User: A tyrosine on a target helix sits in a cluster of my minibinder's residues. What holds it, and what surrounds it?

The target, a signal transducing protein from Bacteroidota, possibly one domain: MIEVFITNVKSEYLSKEILKFLKSEYPQLKINFDLEDFNKPYPCGHSILRIEGELIDTTSIEQQLKNIGIECKILEEKKCI

The starting binder: NNLSDAQILEIARPFSRLVLRKNPGAEGLSSKEFEEIANEMAIFYVYAGRNLARRGEREKFRNFLRNFRADGAEELFDAVTN

This is the structural model for those sequences.
Amino acid sequence: MIEVFITNVKSEYLSKEILKFLKSEYPQLKINFDLEDFNKPYPCGHSILRIEGELIDTTSIEQQLKNIGIECKILEEKKCI
Amino acid sequence: NNLSDAQILEIARPFSRLVLRKNPGAEGLSSKEFEEIANEMAIFYVYAGRNLARRGEREKFRNFLRNFRADGAEELFDAVTN
């Protein structure tokens, strides 16, 4: 199972910190964070959080990220203006 | 303790600066970029620590901070969890 989030994280430094935190919370999941070009504001400029595993509680992960002040949502087809 | 969010962040920022300085890529940051990133990291540490403490996992937060091997980890832990 693979789930993909877009996030408003712009900093490679912060993304590494978040990645360390998520890996400690979900040691059974394979987690990767990719930074995109940030010439545009979120959500059109965004980073990609990719999560792989047998059982992924996307609601819990999304809520945890929001609780620590990170905007995120499931990657979906969206027109950027 | 009776620390405000602002007071806790003032404890977190020095720790975050030390952690950021340990990153080899940080040498190329302007002073403005460095401070902006350090502030974002400080906010993250406070929120992550509060989340862990709320869940009864304060020792996990202590170990998370200690792994950076930067001065101020225990002060920040105390500020967030007490």

Advisor: That is target Y13, held by binder L20, N23, L29 and I37 and hydrogen-bonded to G25's backbone. The target also offers hydrophobic L14, I18, F21 and I68, alongside charged K16, E17, K20 and E25. All structures and binding effects here are predictions, not measurements, and may be mistaken.

User: What do N23W, L52F and R55H do?

Advisor: The variant ranks worse than the start. Originally, loop residue N23 touches target Y13, while helix 2's L52 meets F21 and R55 bonds with E25 and Q64. No reliable pose emerges, so the responsible mutation is unclear.

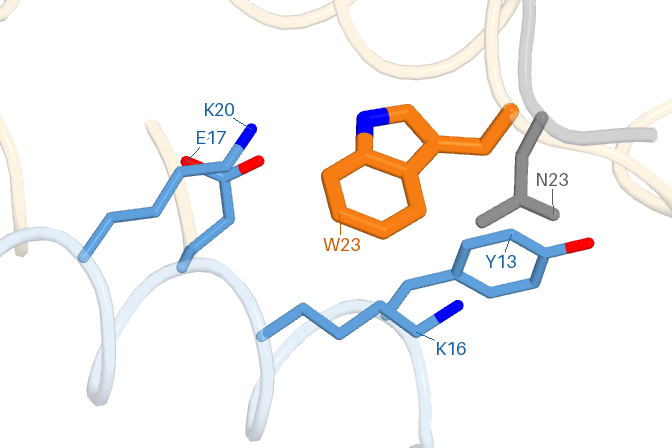
N23W, old side chain gray and new orange, with target Y13, K16, E17 and K20 in blue. In every panel, a dashed line is a polar contact in that particular model; the text goes by what most predictions agree on, which may be fewer bonds.

User: And N51S with K60N?

Advisor: This pair ranks worse too. N51 on helix 2 only grazes the target, whereas K60 on helix 3 forms a salt bridge with target E25. Losing that charge may matter, though the new pose is uncertain.

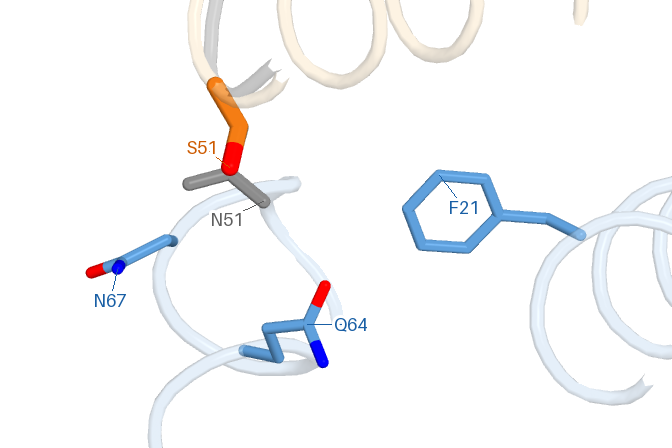
N51S, overlaid on the earlier pose, with target F21, Q64 and N67.

User: How about L20Y, Y45H and L52R?

Advisor: Against the start, they rank worse. They alter helix 1's contact with target Y13 and helix 2's contacts with E17 and F21. Without a dependable pose, their effects remain unresolved.

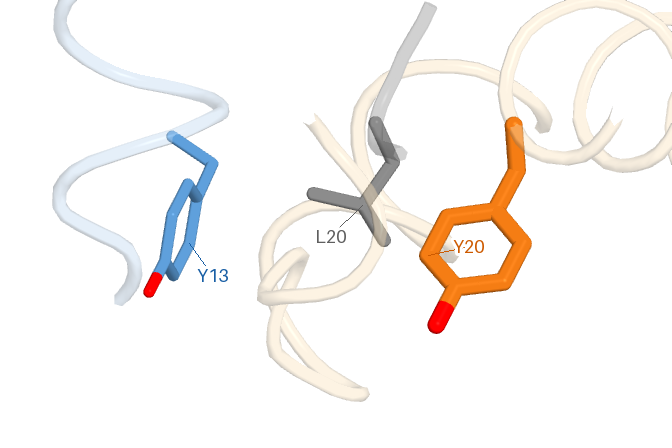
L20Y, overlaid on the earlier pose, with target Y13.

User: What about K60R alone?

Advisor: It ranks about the same, so K60 stays. Both side chains pair with target E25 and hydrogen-bond to S24's backbone, suggesting either positive residue serves.

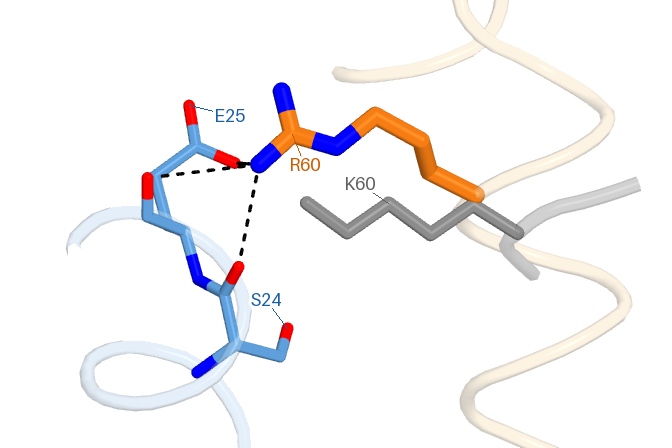
K60R with target S24 and E25.

User: Y45F, A48R and F68I?

Advisor: Together they rank worse, with no trustworthy pose. Y45F removes the hydroxyl that bonds to target E17, F68I changes another neighbour of E17, and A48R puts a long, charged side chain where alanine meets F21. Any could contribute.

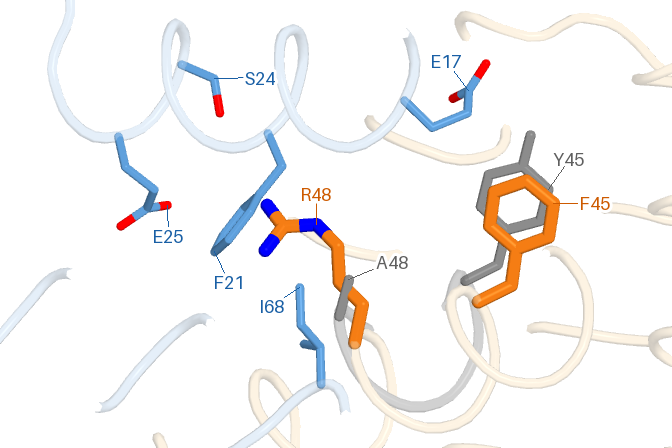
A48R and Y45F with target E17, F21, S24, E25 and I68.

User: N23V with K60H?

Advisor: The variant ranks worse, leaving the start as the running best. Valine replaces a contact with target Y13, and mostly neutral histidine probably cannot sustain lysine's salt bridge to E25, but the binder's placement is unsure.

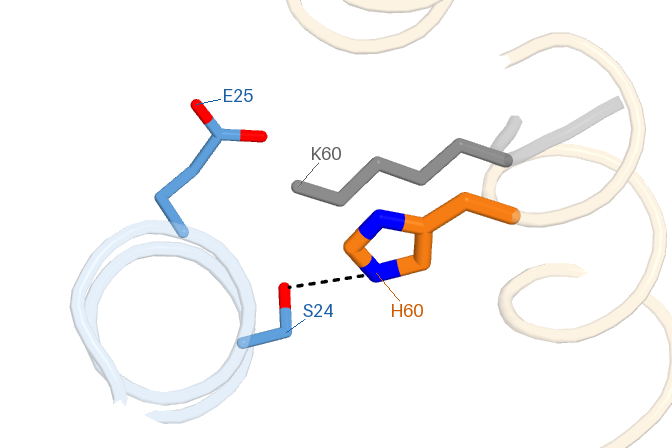
K60H with target S24 and E25.

User: What does F68H do on helix 3?

Advisor: It ranks far better and becomes the running best. Phenylalanine merely rests against target E17, while histidine keeps that packing and adds a hydrogen bond. A carboxylate is costly to cover without a polar partner, which likely explains the gain.

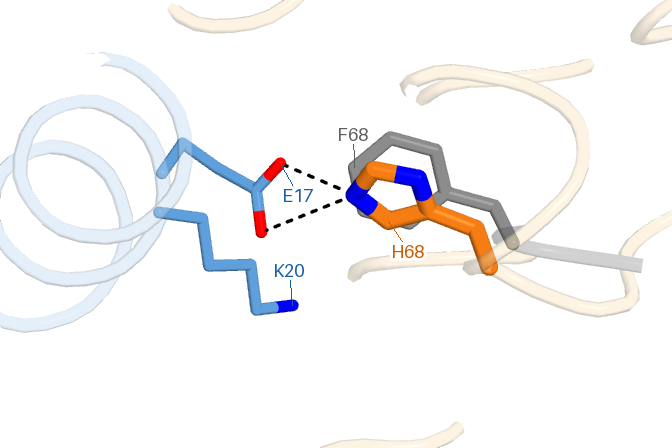
F68H with target E17 and K20.

User: Now N23F, G25D and M41R?

Advisor: These rank far worse than the F68H design. There, loop residues N23 and G25 engage target Y13, and helix 2's M41 lies against E17. Replacing flexible glycine might distort the loop, but there is no credible pose to check.

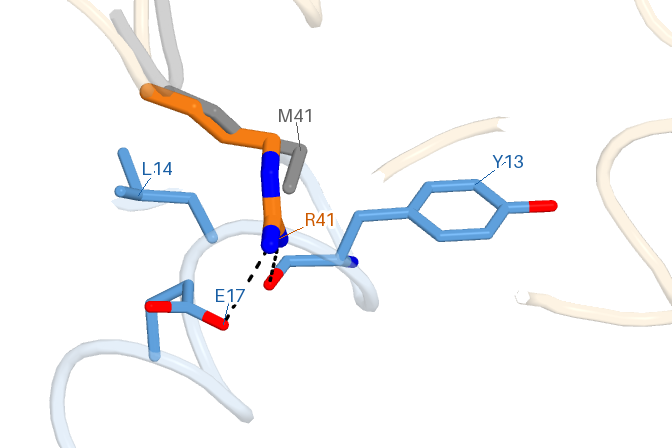
M41R with target Y13, L14 and E17.

User: R55Y and F64H?

Advisor: This variant also ranks far worse. On helix 3, H64 retains contact with target K20 and F21 and adds a hydrogen bond to E17. However, Y55 trades arginine's bonds to E25 and Q64 for packing against N67, and binder A48 leaves F21. Those losses may outweigh the new bond.

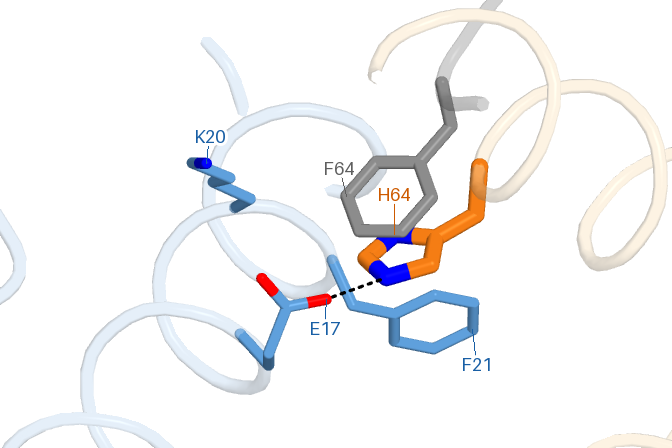
F64H with target E17, K20 and F21.

User: N23E with N51H?

Advisor: The pair ranks better, and both carry forward. E23 still touches target Y13 and gains a salt bridge to K16, despite nearing negative E17. H51 keeps the hydrogen bond to Q64 that N51 makes in the F68H design, adding packing against Q64, N67 and I68. Either mutation could drive the gain.

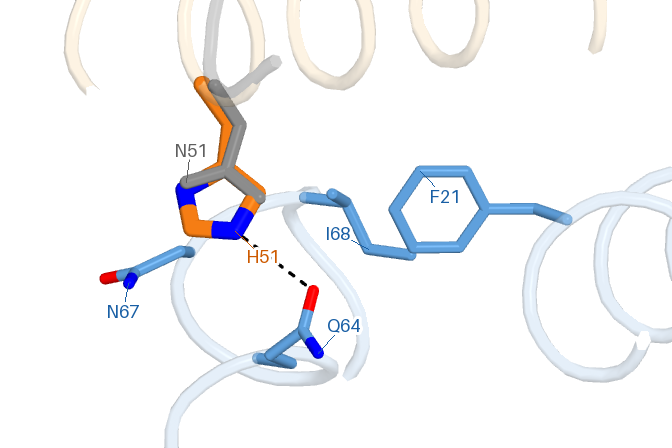
N51H with target F21, Q64, N67 and I68.

User: And Q7E on helix 1?

Advisor: The ranking is essentially unchanged, and Q7 stays. Neither side chain makes lasting contact with the target.

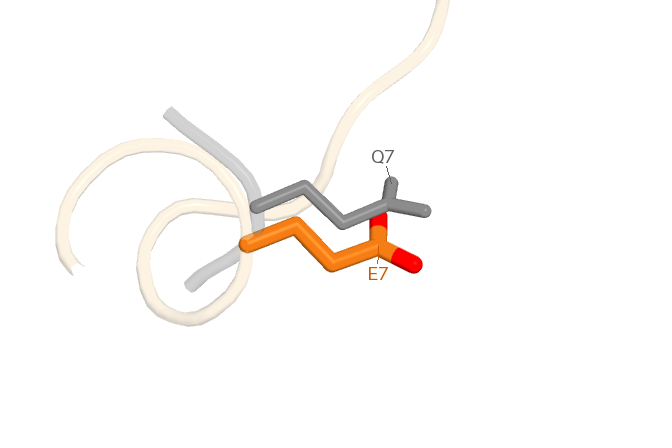
Q7E, with no target residue near enough to draw.

User: H51F and H68D?

Advisor: They rank worse than the running best. F51 reaches target F21 but cannot hydrogen-bond to Q64, and binder R55 loses its Q64 bond too. D68 pairs with target K20, yet replaces a hydrogen bond to E17 with probable repulsion.

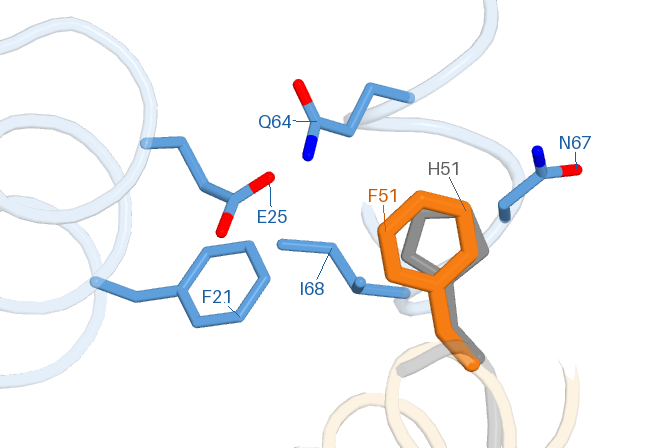
H51F with target F21, E25, Q64, N67 and I68.

User: What about V19Y on helix 1?

Advisor: It ranks about level and is not kept. Valine just brushes target E17, while tyrosine hydrogen-bonds to K20. Perhaps that bond offers little over bonding with water.

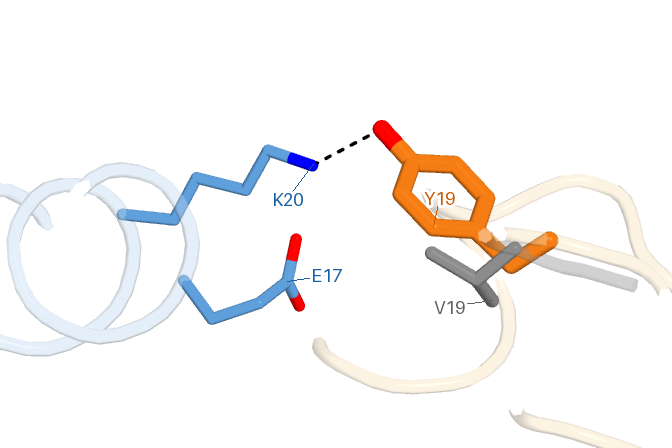
V19Y with target E17 and K20.

User: Y47L, A48L and L52M on helix 2?

Advisor: This variant ranks better and is the new running best. L47 keeps contact with target I68, M52 keeps F21, and L48 spans both where alanine reaches only F21, although binder F44 loses its F21 contact. The aliphatic side chains may fit this hydrophobic patch more snugly, but none earns individual credit.

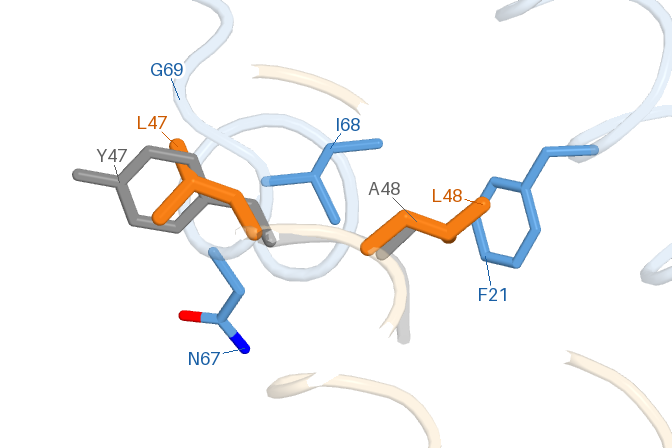
Y47L and A48L with target F21, N67, I68 and G69.

User: What does E23K do?

Advisor: It ranks far worse. Lysine still lies against target Y13, but the salt bridge to K16 disappears. This isolated charge reversal suggests that the loop position suits a negative partner for K16.

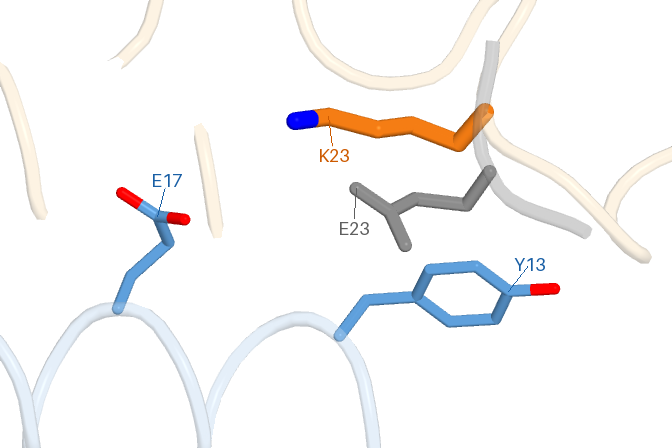
E23K, with the old binder overlaid on the new pose, and target Y13 and E17.

User: F44M, R55K and F64R?

Advisor: The combination ranks worse. On helix 2, M44 loses phenylalanine's reach to target I18 and I68, while K55 holds E25 but drops Q64. R64 still meets K20 and F21. Binder G25, M41 and K60 also lose interactions, so the cost may be spread widely.

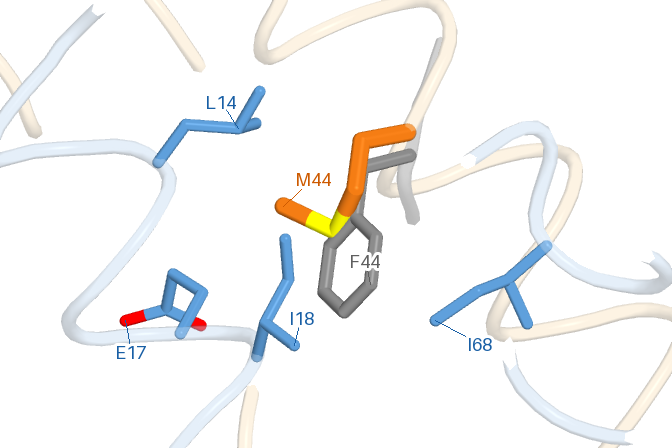
F44M with target L14, E17, I18 and I68.

User: G25L, A26M and M41D?

Advisor: They rank far worse than the running best, where the loop backbone at G25 and A26 hydrogen-bonds to target Y13 and M41 covers E17. A reshaped loop or repulsion between aspartate and E17 is plausible, though no firm pose supports either.

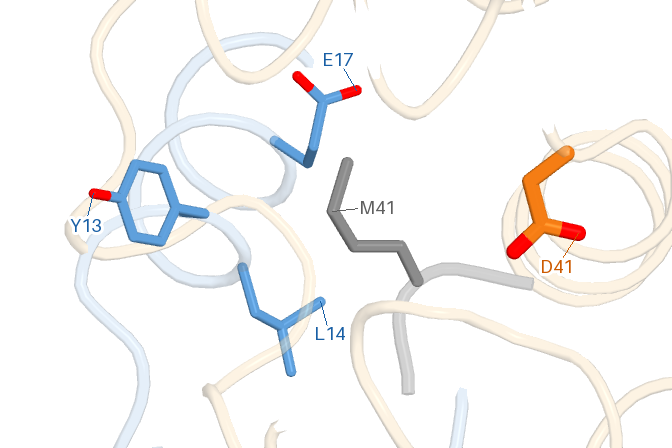
M41D, overlaid on the earlier pose, with target Y13, L14 and E17.

User: Which design comes out best overall?

Advisor: The one carrying N23E, Y47L, A48L, N51H, L52M and F68H. It ranks far better than the start, with a confidently predicted interface.

Its sequence: NNLSDAQILEIARPFSRLVLRKEPGAEGLSSKEFEEIANEMAIFYVLLGRHMARRGEREKFRNFLRNHRADGAEELFDAVTN

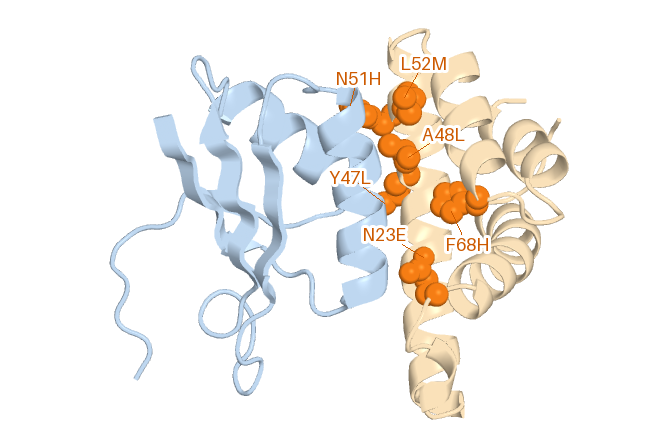
The final complex, target pale blue and binder pale orange, with side chains that differ from the start as orange spheres.

User: What does this target want from a binder?

Advisor: The predictions favor hydrophobic packing with well-matched polar partners. Binder F44, L47, L48, M52 and F64 cover the target's L14, I18, F21 and I68 patch. Binder L20, L29 and I37 enclose target Y13, while the backbone of G25 and A26 hydrogen-bonds to it.

Target E17 favors hydrogen-bond donors, here binder Y45 and H68, with M41 packed alongside; F68H is the clearest single gain. The predictions also favor a negative residue at binder position 23 for target K16, positive ones at 55 and 60 for E25, and a polar ring at 51 for Q64.

They argue most directly against lysine at binder position 23. More tentatively, since these mutations come in groups, they disfavor acids at 41 or 68 beside target E17, replacing G25 or F44, charges at 48 or 52, and removing the partners of target E25 and Q64.